# Mutations in a minibinder against a YCII-related domain-containing protein

The target is a YCII-related domain-containing protein.

Target sequence: MTQSFFLIQYVQTGSNALREEKRGEHIAYRKGLGEALALAGPLLDDEGRPVGSVIILAAGSKADADRLATGDPFVEAGLLALESIKPMRIAAMVPPRP

Starting binder sequence: SDSPYFAKAEAMTEKELVKYIRKELKLYKKYIDSPDAPLMKLWLIILKQIAMEKFGVNVKLDFSN

Backbone model:
């Protein structure tokens, strides 16, 4: 059961009103991913407004990562469009010490 | 630097790493609403992968409170 990381980038293709309407479904989707969702967040413009999204998934294959990434209600609603899926390794990070 | 944290985890014995992961999971749950929580989760997932790759141990991570 070998897991790899996949970097997934989305571009926002729908309105912020639609984003707010679907927010609850999106949050439930992310919670359902559990251990598969390694990192997630919106991409922002210089004014802090969302223009896309990025996630890192832990999955056994690119096909599994694709299924998980495209199962997001934001994608189904036409709010986000999948731009790329690339395998990656995480070579360094500084764990936060709150 | 980022490399010291990976190097330290890679140098741990199985027992040390499992204990460290459990400690880090408790810390994540304590700070689950913090802006730090996403990176704490990422670190835990990395540590779980190290445990599997190095020792064949599957450490279950329950991120819920």
């Amino acid at each position: 059961m070998t897991q790899s990381f996949f970097l997934i980038q989305y571009v926002q293709t729908g309105s912020n009103a639609l984003r707010e309407e679907k927010r609850g479904e999106h949050i439930a989707y992310r919670k359902g991913l559990g251990e598969a969702l390694a990192l997630a967040g919106p991409l922002l413009d210089d004014e802090g407004r969302p223009v896309g999204s990025v996630i890192i998934l832990a999955a056994g294959s690119k096909a599994d990562a694709d299924r998980l990434a495209t199962g997001d209600p934001f994608v189904e609603a036409g709010l986000l469009a999948l731009e790329s899926i690339k395998p990656m390794r995480i070579a360094a990070m500084v764990p936060p010490r709150p | 630097s980022d490399s010291p944290y990976f190097a330290k985890a890679e140098a741990m014995t199985e027992k040390e790493l499992v204990k460290y992961i459990r400690k880090e999971l408790k810390l994540y749950k304590k700070y689950i609403d913090s802006p730090d929580a996403p990176l704490m989760k990422l670190w835990l997932i990395i540590l779980k992968q190290i445990a599997m790759e190095k020792f064949g141990v599957n450490v279950k991570l329950d991120f819920s409170n």

All structures and effects on binding are computed predictions, plausible but unmeasured.

## Y5F+Y31H

The takeaway for Y5F+Y31H is that predicted binding holds about steady. In binder helix 1, Phe5 lies against target Val94 and Pro95 as tyrosine does, suggesting that the hydroxyl is dispensable. Binder loop residue His31 likewise keeps the contact with target Pro98. The starting design is retained.

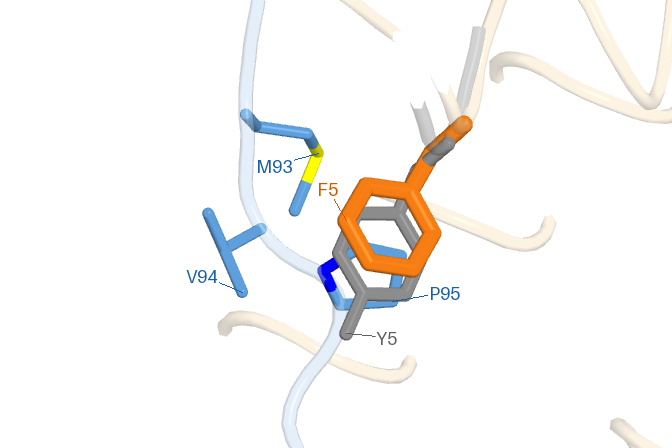
Y5F beside target Met93, Val94 and Pro95, with the old side chain gray, the new one orange and target residues blue. Only one of the repeated predictions is pictured each time, with dashes for its possible hydrogen bonds; a bond that most other predictions lack is treated as absent in the text.

## L27Y+L42I+Q49N

The computed outcome of L27Y+L42I+Q49N is a less stable complex. In binder helix 3, Ile42 exchanges target Ile90 for Leu39, while Asn49 leaves target Phe5 for Thr2 and a hydrogen bond to the Gln3 backbone. Binder Tyr27, in helix 2, settles against target Arg97. Weaker hydrophobic packing may outweigh these gains, and the candidate is dropped.

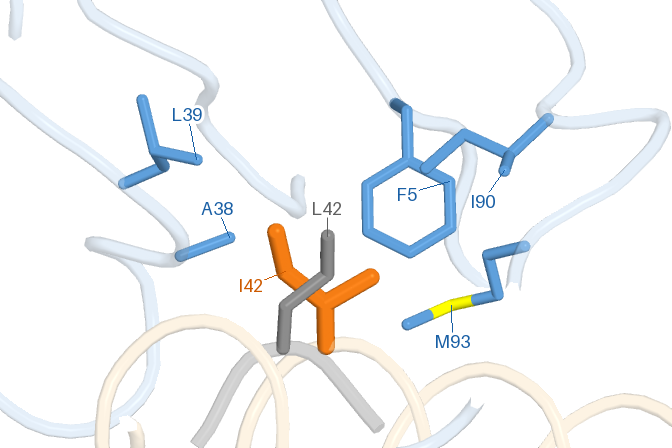
L42I among target Phe5, Ala38, Leu39, Ile90 and Met93.

## E24R+K41G

Versus the best design so far, the E24R+K41G variant is predicted to be a far weaker binder. It cannot be placed reliably on the target and is discarded. Arginine puts a like charge where binder Glu24 pairs with target Arg97, and glycine removes the binder Lys41 side chain that hydrogen-bonds to the backbone of target Gly34 and Leu37. Either change could be responsible.

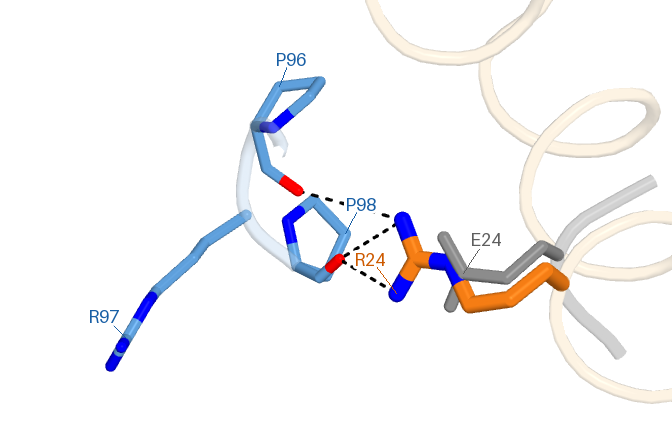
E24R near target Pro96, Arg97 and Pro98.

## S3D+Y5H+F6L

When introduced into this binder, S3D+Y5H+F6L improves predicted binding. Binder loop residue Asp3 rests on target Ala92, which serine only grazes, and binder His5 keeps a ring against target Val94 and Pro95. Binder Leu6 meets just target Ala91, whereas phenylalanine spans Ile90 through Met93, so the contacts do not readily explain the gain. This candidate becomes the best design so far.

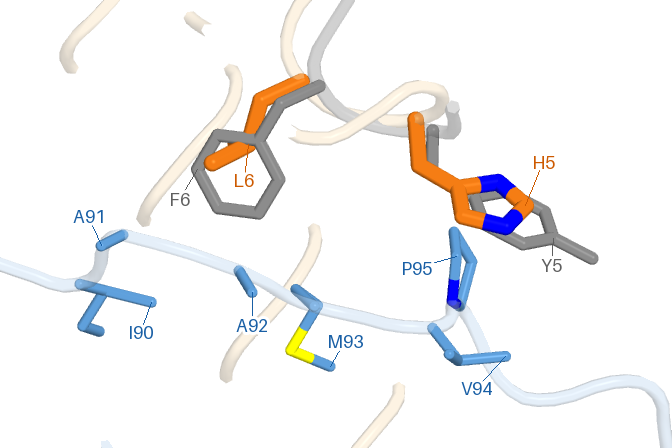
F6L and Y5H along target Ile90 through Pro95.

## D3S+L6F+D36N

Versus the best design so far, D3S+L6F+D36N is expected to bind worse. Binder Phe6 again covers target Ile90 through Met93, but binder His5 loses target Val94. In binder helix 3, Asn36 adds a hydrogen bond to the target Arg97 backbone. The bulkier phenylalanine may shift helix 1, although no mutation is isolated, and none is kept.

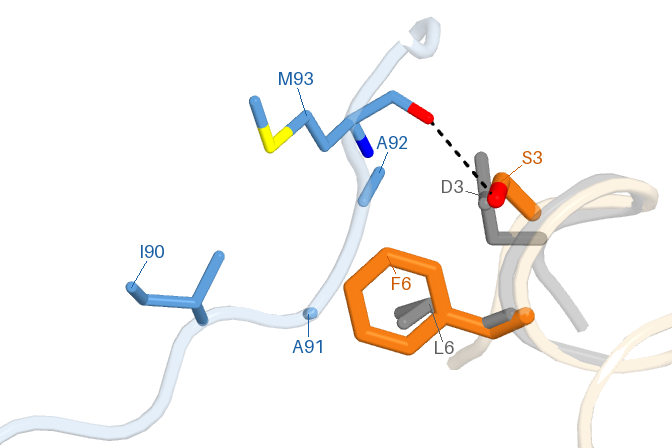
L6F and D3S beside target Ile90 through Met93.

## S1E+D3E+L6Y

For S1E+D3E+L6Y, the takeaway is that predicted binding deteriorates sharply. No dependable bound arrangement emerges, and the candidate is set aside. All three original binder residues lie by target Ala91 or Ala92, a small nonpolar surface that may accommodate a bulky tyrosine or long acidic side chains poorly.

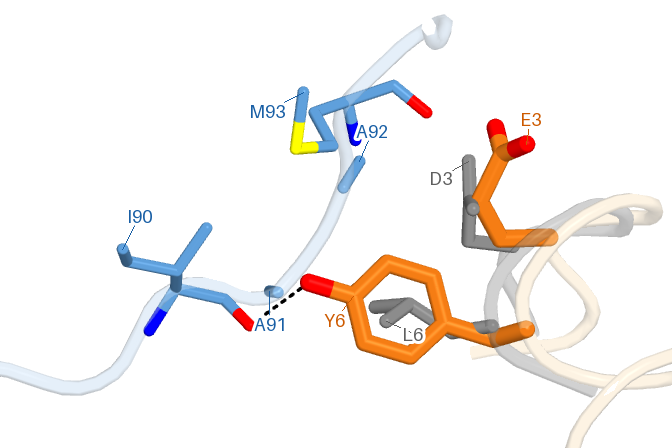
L6Y and D3E beside target Ile90 through Met93.

## L39Y+W43V

The modelled outcome of L39Y+W43V is a greatly destabilized complex. Its geometry is uncertain, and neither mutation is kept. Beforehand, binder Leu39 and Trp43 project from helix 3 onto target Met93, also reaching Pro96 and Pro95, respectively. Valine probably cannot replace the broad indole surface, and tyrosine may crowd the space that leucine fills.

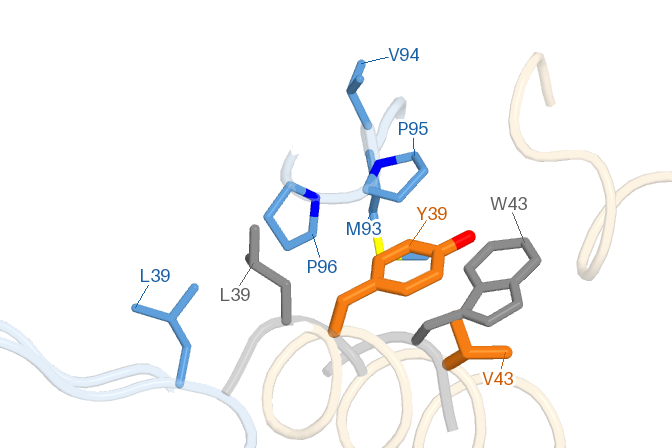
L39Y and W43V with target Leu39 and Met93 through Pro96.

## I46T+Q49F

Compared with the best design so far, the I46T+Q49F variant is predicted to be the stronger binder. In binder helix 3, Phe49 keeps glutamine's contacts with target Gln3 and Phe5 and adds Ser4 and Ala58. The smaller binder Thr46 largely withdraws from target Phe5 and Ile90, while binder Leu42 gains target Phe5. The new aromatic packing plausibly drives the gain, but the mutations are tested together, and both are carried forward.

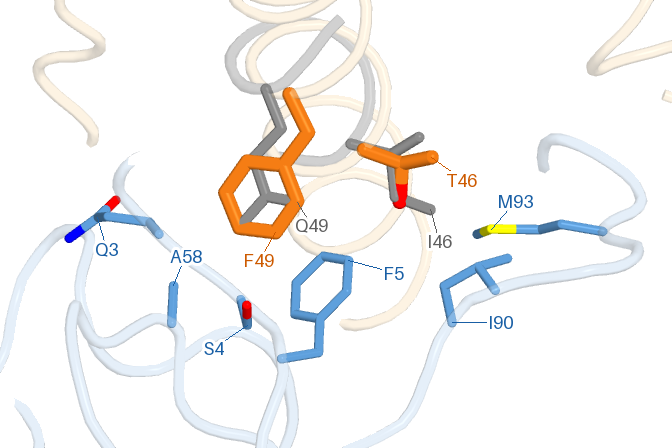
Q49F and I46T with target Gln3, Ser4, Phe5, Ala58, Ile90 and Met93.

## D36G+I45F+F49L

Introducing D36G+I45F+F49L severely impairs predicted binding. Binder Leu49 loses target Ser4 and Ala58, and binder Gly36 scarcely reaches target Pro96. Binder Phe45 extends beyond target Phe5 and Ala38 to Glu35, Leu37 and Ala58, yet binder Lys41 loses its hydrogen bond to target Gly34. The larger ring may gain contacts at its neighbors' expense. The candidate is dropped.

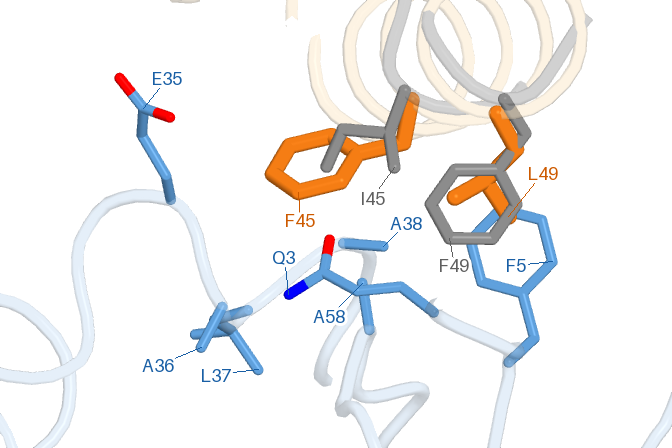
I45F and F49L with target Gln3, Phe5, Glu35 through Ala38, and Ala58.

## K23E+N58D

Against the best design so far, K23E+N58D is expected to bind about equally well. Neither binder position, 23 in helix 2 or 58 in a loop, touches the target consistently before or after mutation. That probably explains why the added negative charge matters little. Neither change is adopted.

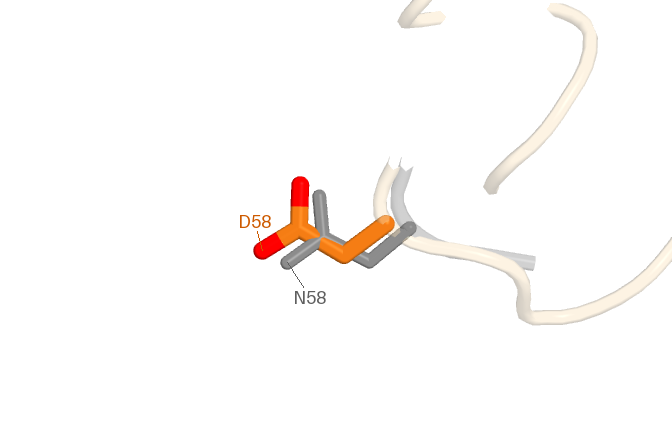
N58D, with no target residue close enough to be drawn.

## H5F+Y31H+N65Q

The takeaway for H5F+Y31H+N65Q is little change in predicted binding. Binder Phe5 still meets target Val94 and Pro95, binder His31 still meets target Pro98, and the binder's terminal residue 65 remains without a lasting contact. Both proline-facing positions appear to accept different rings. The best design so far stands.

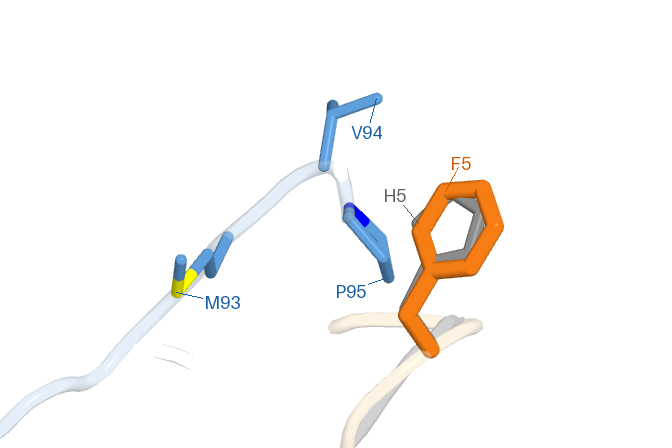
H5F beside target Met93, Val94 and Pro95.

## D36E+F49R+L61V

The predicted outcome of D36E+F49R+L61V is a much less stable complex. Binder Arg49 hydrogen-bonds to the backbone of target Gln3 and Ser4 but loses Ala58. Binder loop residue Val61 gives up leucine's backbone hydrogen bond and most of its packing with target Glu35, while binder residue 36 moves from target Pro96 to Pro98. The new polar bonds apparently cannot offset these changes, and the candidate is discarded.

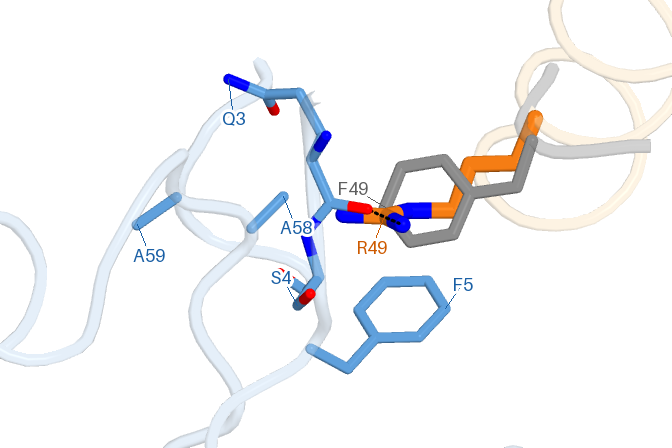
F49R with target Gln3, Ser4, Phe5, Ala58 and Ala59.

## K23E+Y31H

Versus the best design so far, the K23E+Y31H variant is modelled as a roughly equal binder. Binder residue 23 stays off the interface, and binder His31 replaces tyrosine against target Pro98, again suggesting that the smaller ring suffices. This candidate is not carried forward.

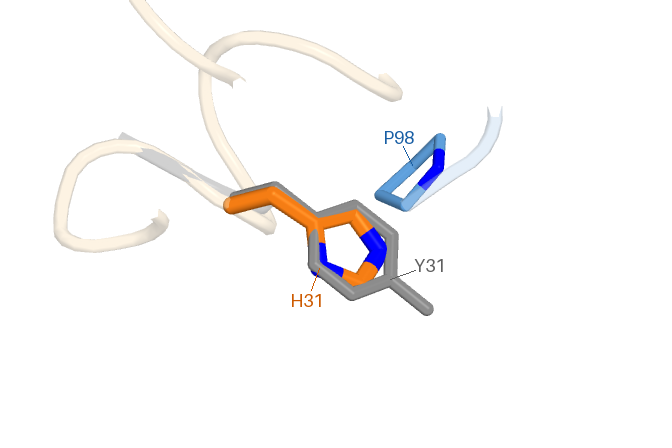
Y31H beside target Pro98.

## Y31H+D36N+F55H

When introduced together, Y31H+D36N+F55H improves computed binding. Binder Asn36 trades packing against target Pro96 for a hydrogen bond to the Arg97 backbone, perhaps because an amide can donate a hydrogen bond where a carboxylate cannot. Binder His31 stays on target Pro98, now joined by binder Ser34, and binder Trp43 gains target Pro96. Binder residue 55, in helix 3, has no persistent target contact in either form.

D36N also appears in an earlier, less favorable candidate, so it cannot be credited alone. All three mutations enter the best design so far.

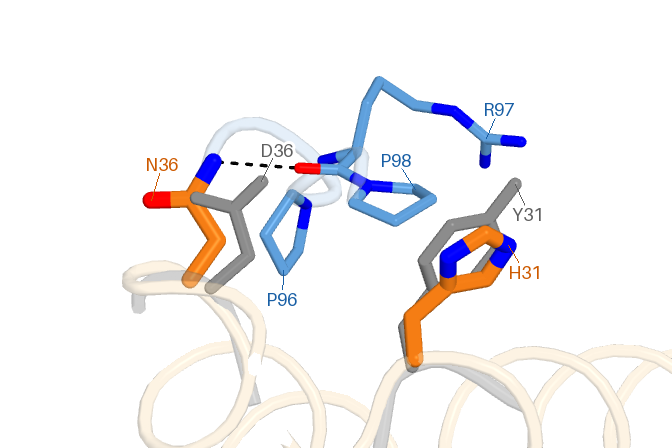
D36N and Y31H along target Pro96, Arg97 and Pro98.

## D3Y+E24V+T46L

Relative to the best design so far, D3Y+E24V+T46L is predicted to bind far worse. Binder Tyr3 adds target Ala91, and binder Leu46 closes on target Phe5 and Ile90. However, binder Val24 cannot form the salt bridge to target Arg97, and binder Leu27 and Ser34 lose target Pro98. Losing the charge pair may loosen this whole region, consistent with the E24R candidate. The mutations are dropped.

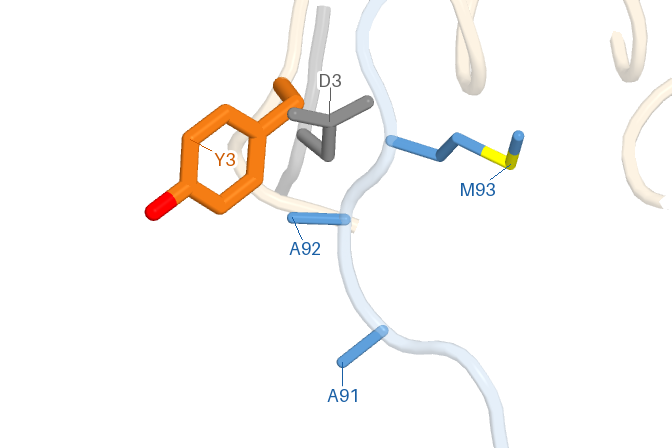
D3Y beside target Ala91, Ala92 and Met93.

## P38E+W43L

For P38E+W43L, the takeaway is a steep fall in predicted binding. The binder finds no reliable placement, and the candidate is rejected. Leucine probably cannot span target Met93, Pro95 and Pro96 as binder Trp43 does. Glutamate may also be unwelcome where binder Pro38 brushes the nonpolar target Ala38 and Leu39.

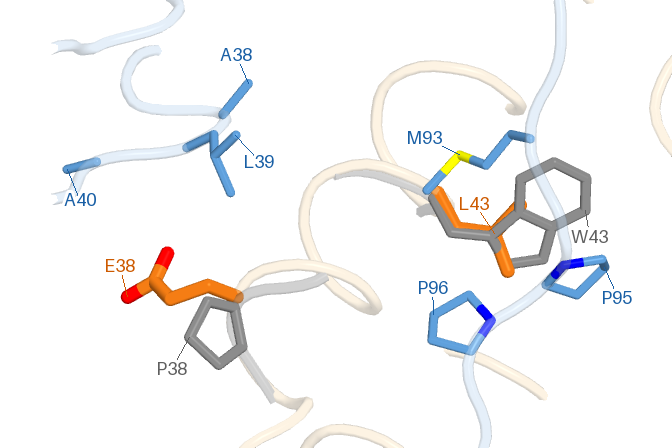
W43L and P38E with target Ala38 through Ala40, Met93, Pro95 and Pro96.

## L27R+V59T+L61V

The computed outcome of L27R+V59T+L61V is a destabilized complex. Binder Arg27 preserves the contact with target Pro98. In the binder's final loop, Thr59 loses a faint contact with target Glu35, and Val61 keeps its backbone hydrogen bond to that residue but no longer packs against it. Leucine's extra reach may therefore matter. None of the changes is kept.

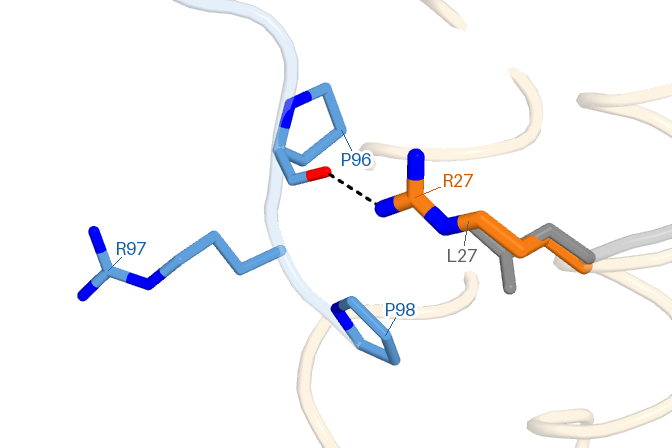
L27R near target Pro96, Arg97 and Pro98.

## W43V+L61K

Versus the best design so far, the W43V+L61K variant is expected to be much the weaker binder. Like the other candidates lacking binder Trp43, it has no trustworthy bound structure, which points to the ring's coverage of target Met93, Pro95 and Pro96. Replacing binder Leu61 beside target Glu35 may contribute as well, despite lysine's complementary charge. The candidate is set aside.

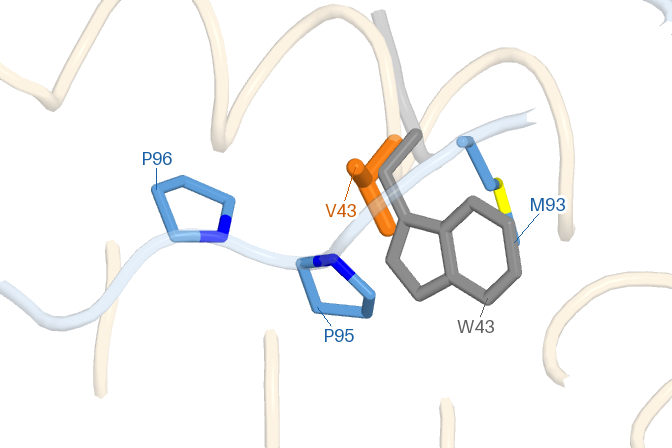
W43V beside target Met93, Pro95 and Pro96.

## N36E+K48R+L61S

Introduced into this binder, N36E+K48R+L61S impairs predicted binding. Binder Glu36 touches target Pro98 but lacks asparagine's hydrogen bond to the Arg97 backbone. Binder Arg48 preserves the salt bridge from helix 3 to target Glu35, whereas binder Ser61 loses the backbone bond and nearly all contact with that residue. Positions 36 and 61 thus seem the likelier causes, and the candidate is dropped.

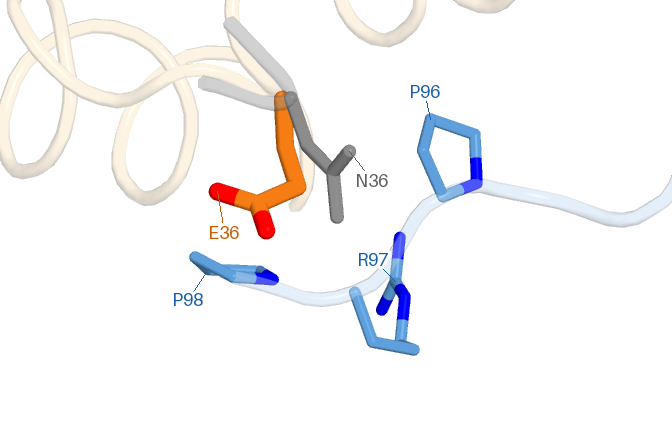
N36E near target Pro96, Arg97 and Pro98.

## Final design

The overall best design carries S3D+Y5H+F6L+Y31H+D36N+I46T+Q49F+F55H. It is predicted to bind far better than the starting design, with a confidently modelled interface.

Final binder sequence: SDDPHLAKAEAMTEKELVKYIRKELKLYKKHIDSPNAPLMKLWLITLKFIAMEKHGVNVKLDFSN

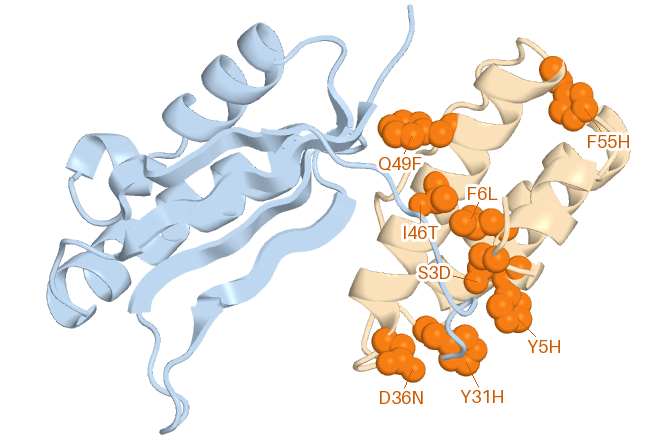
The final complex, with the target pale blue, the binder pale orange and side chains that differ from the start as orange spheres.

## What the target wants from a binder

The predictions favor a hydrophobic face on binder helix 3 with two aromatic anchors. Binder Trp43 covers target Met93, Pro95 and Pro96, and binder Phe49 covers target Gln3, Ser4, Phe5 and Ala58. Aliphatic side chains complete the face, with binder Leu42 and Ile45 on target Phe5 and Ala38, and binder Leu39 and Met40 on target Pro96. A small threonine is sufficient at binder position 46 alongside Phe49.

Around this face, the favored designs pair binder Glu24 with target Arg97 and binder Lys48 with target Glu35, which binder Leu61 also holds through packing and a backbone hydrogen bond. Binder Asn36 and Lys41 offer hydrogen-bond donors to the target backbone. At the edge, binder positions 5 and 31 accept different rings, and Asp3 with Leu6 is the preferred combination among those tried.

The predictions disfavor candidates that shrink binder Trp43, replace Phe49 or Leu61, remove the acid at position 24, or put glutamate at position 36. Because the mutations come in groups, each of these assignments is an inference. Extra contacts from bulkier side chains at binder positions 3, 6, 45 or 46 do not ensure better predicted binding when established interactions are lost alongside them.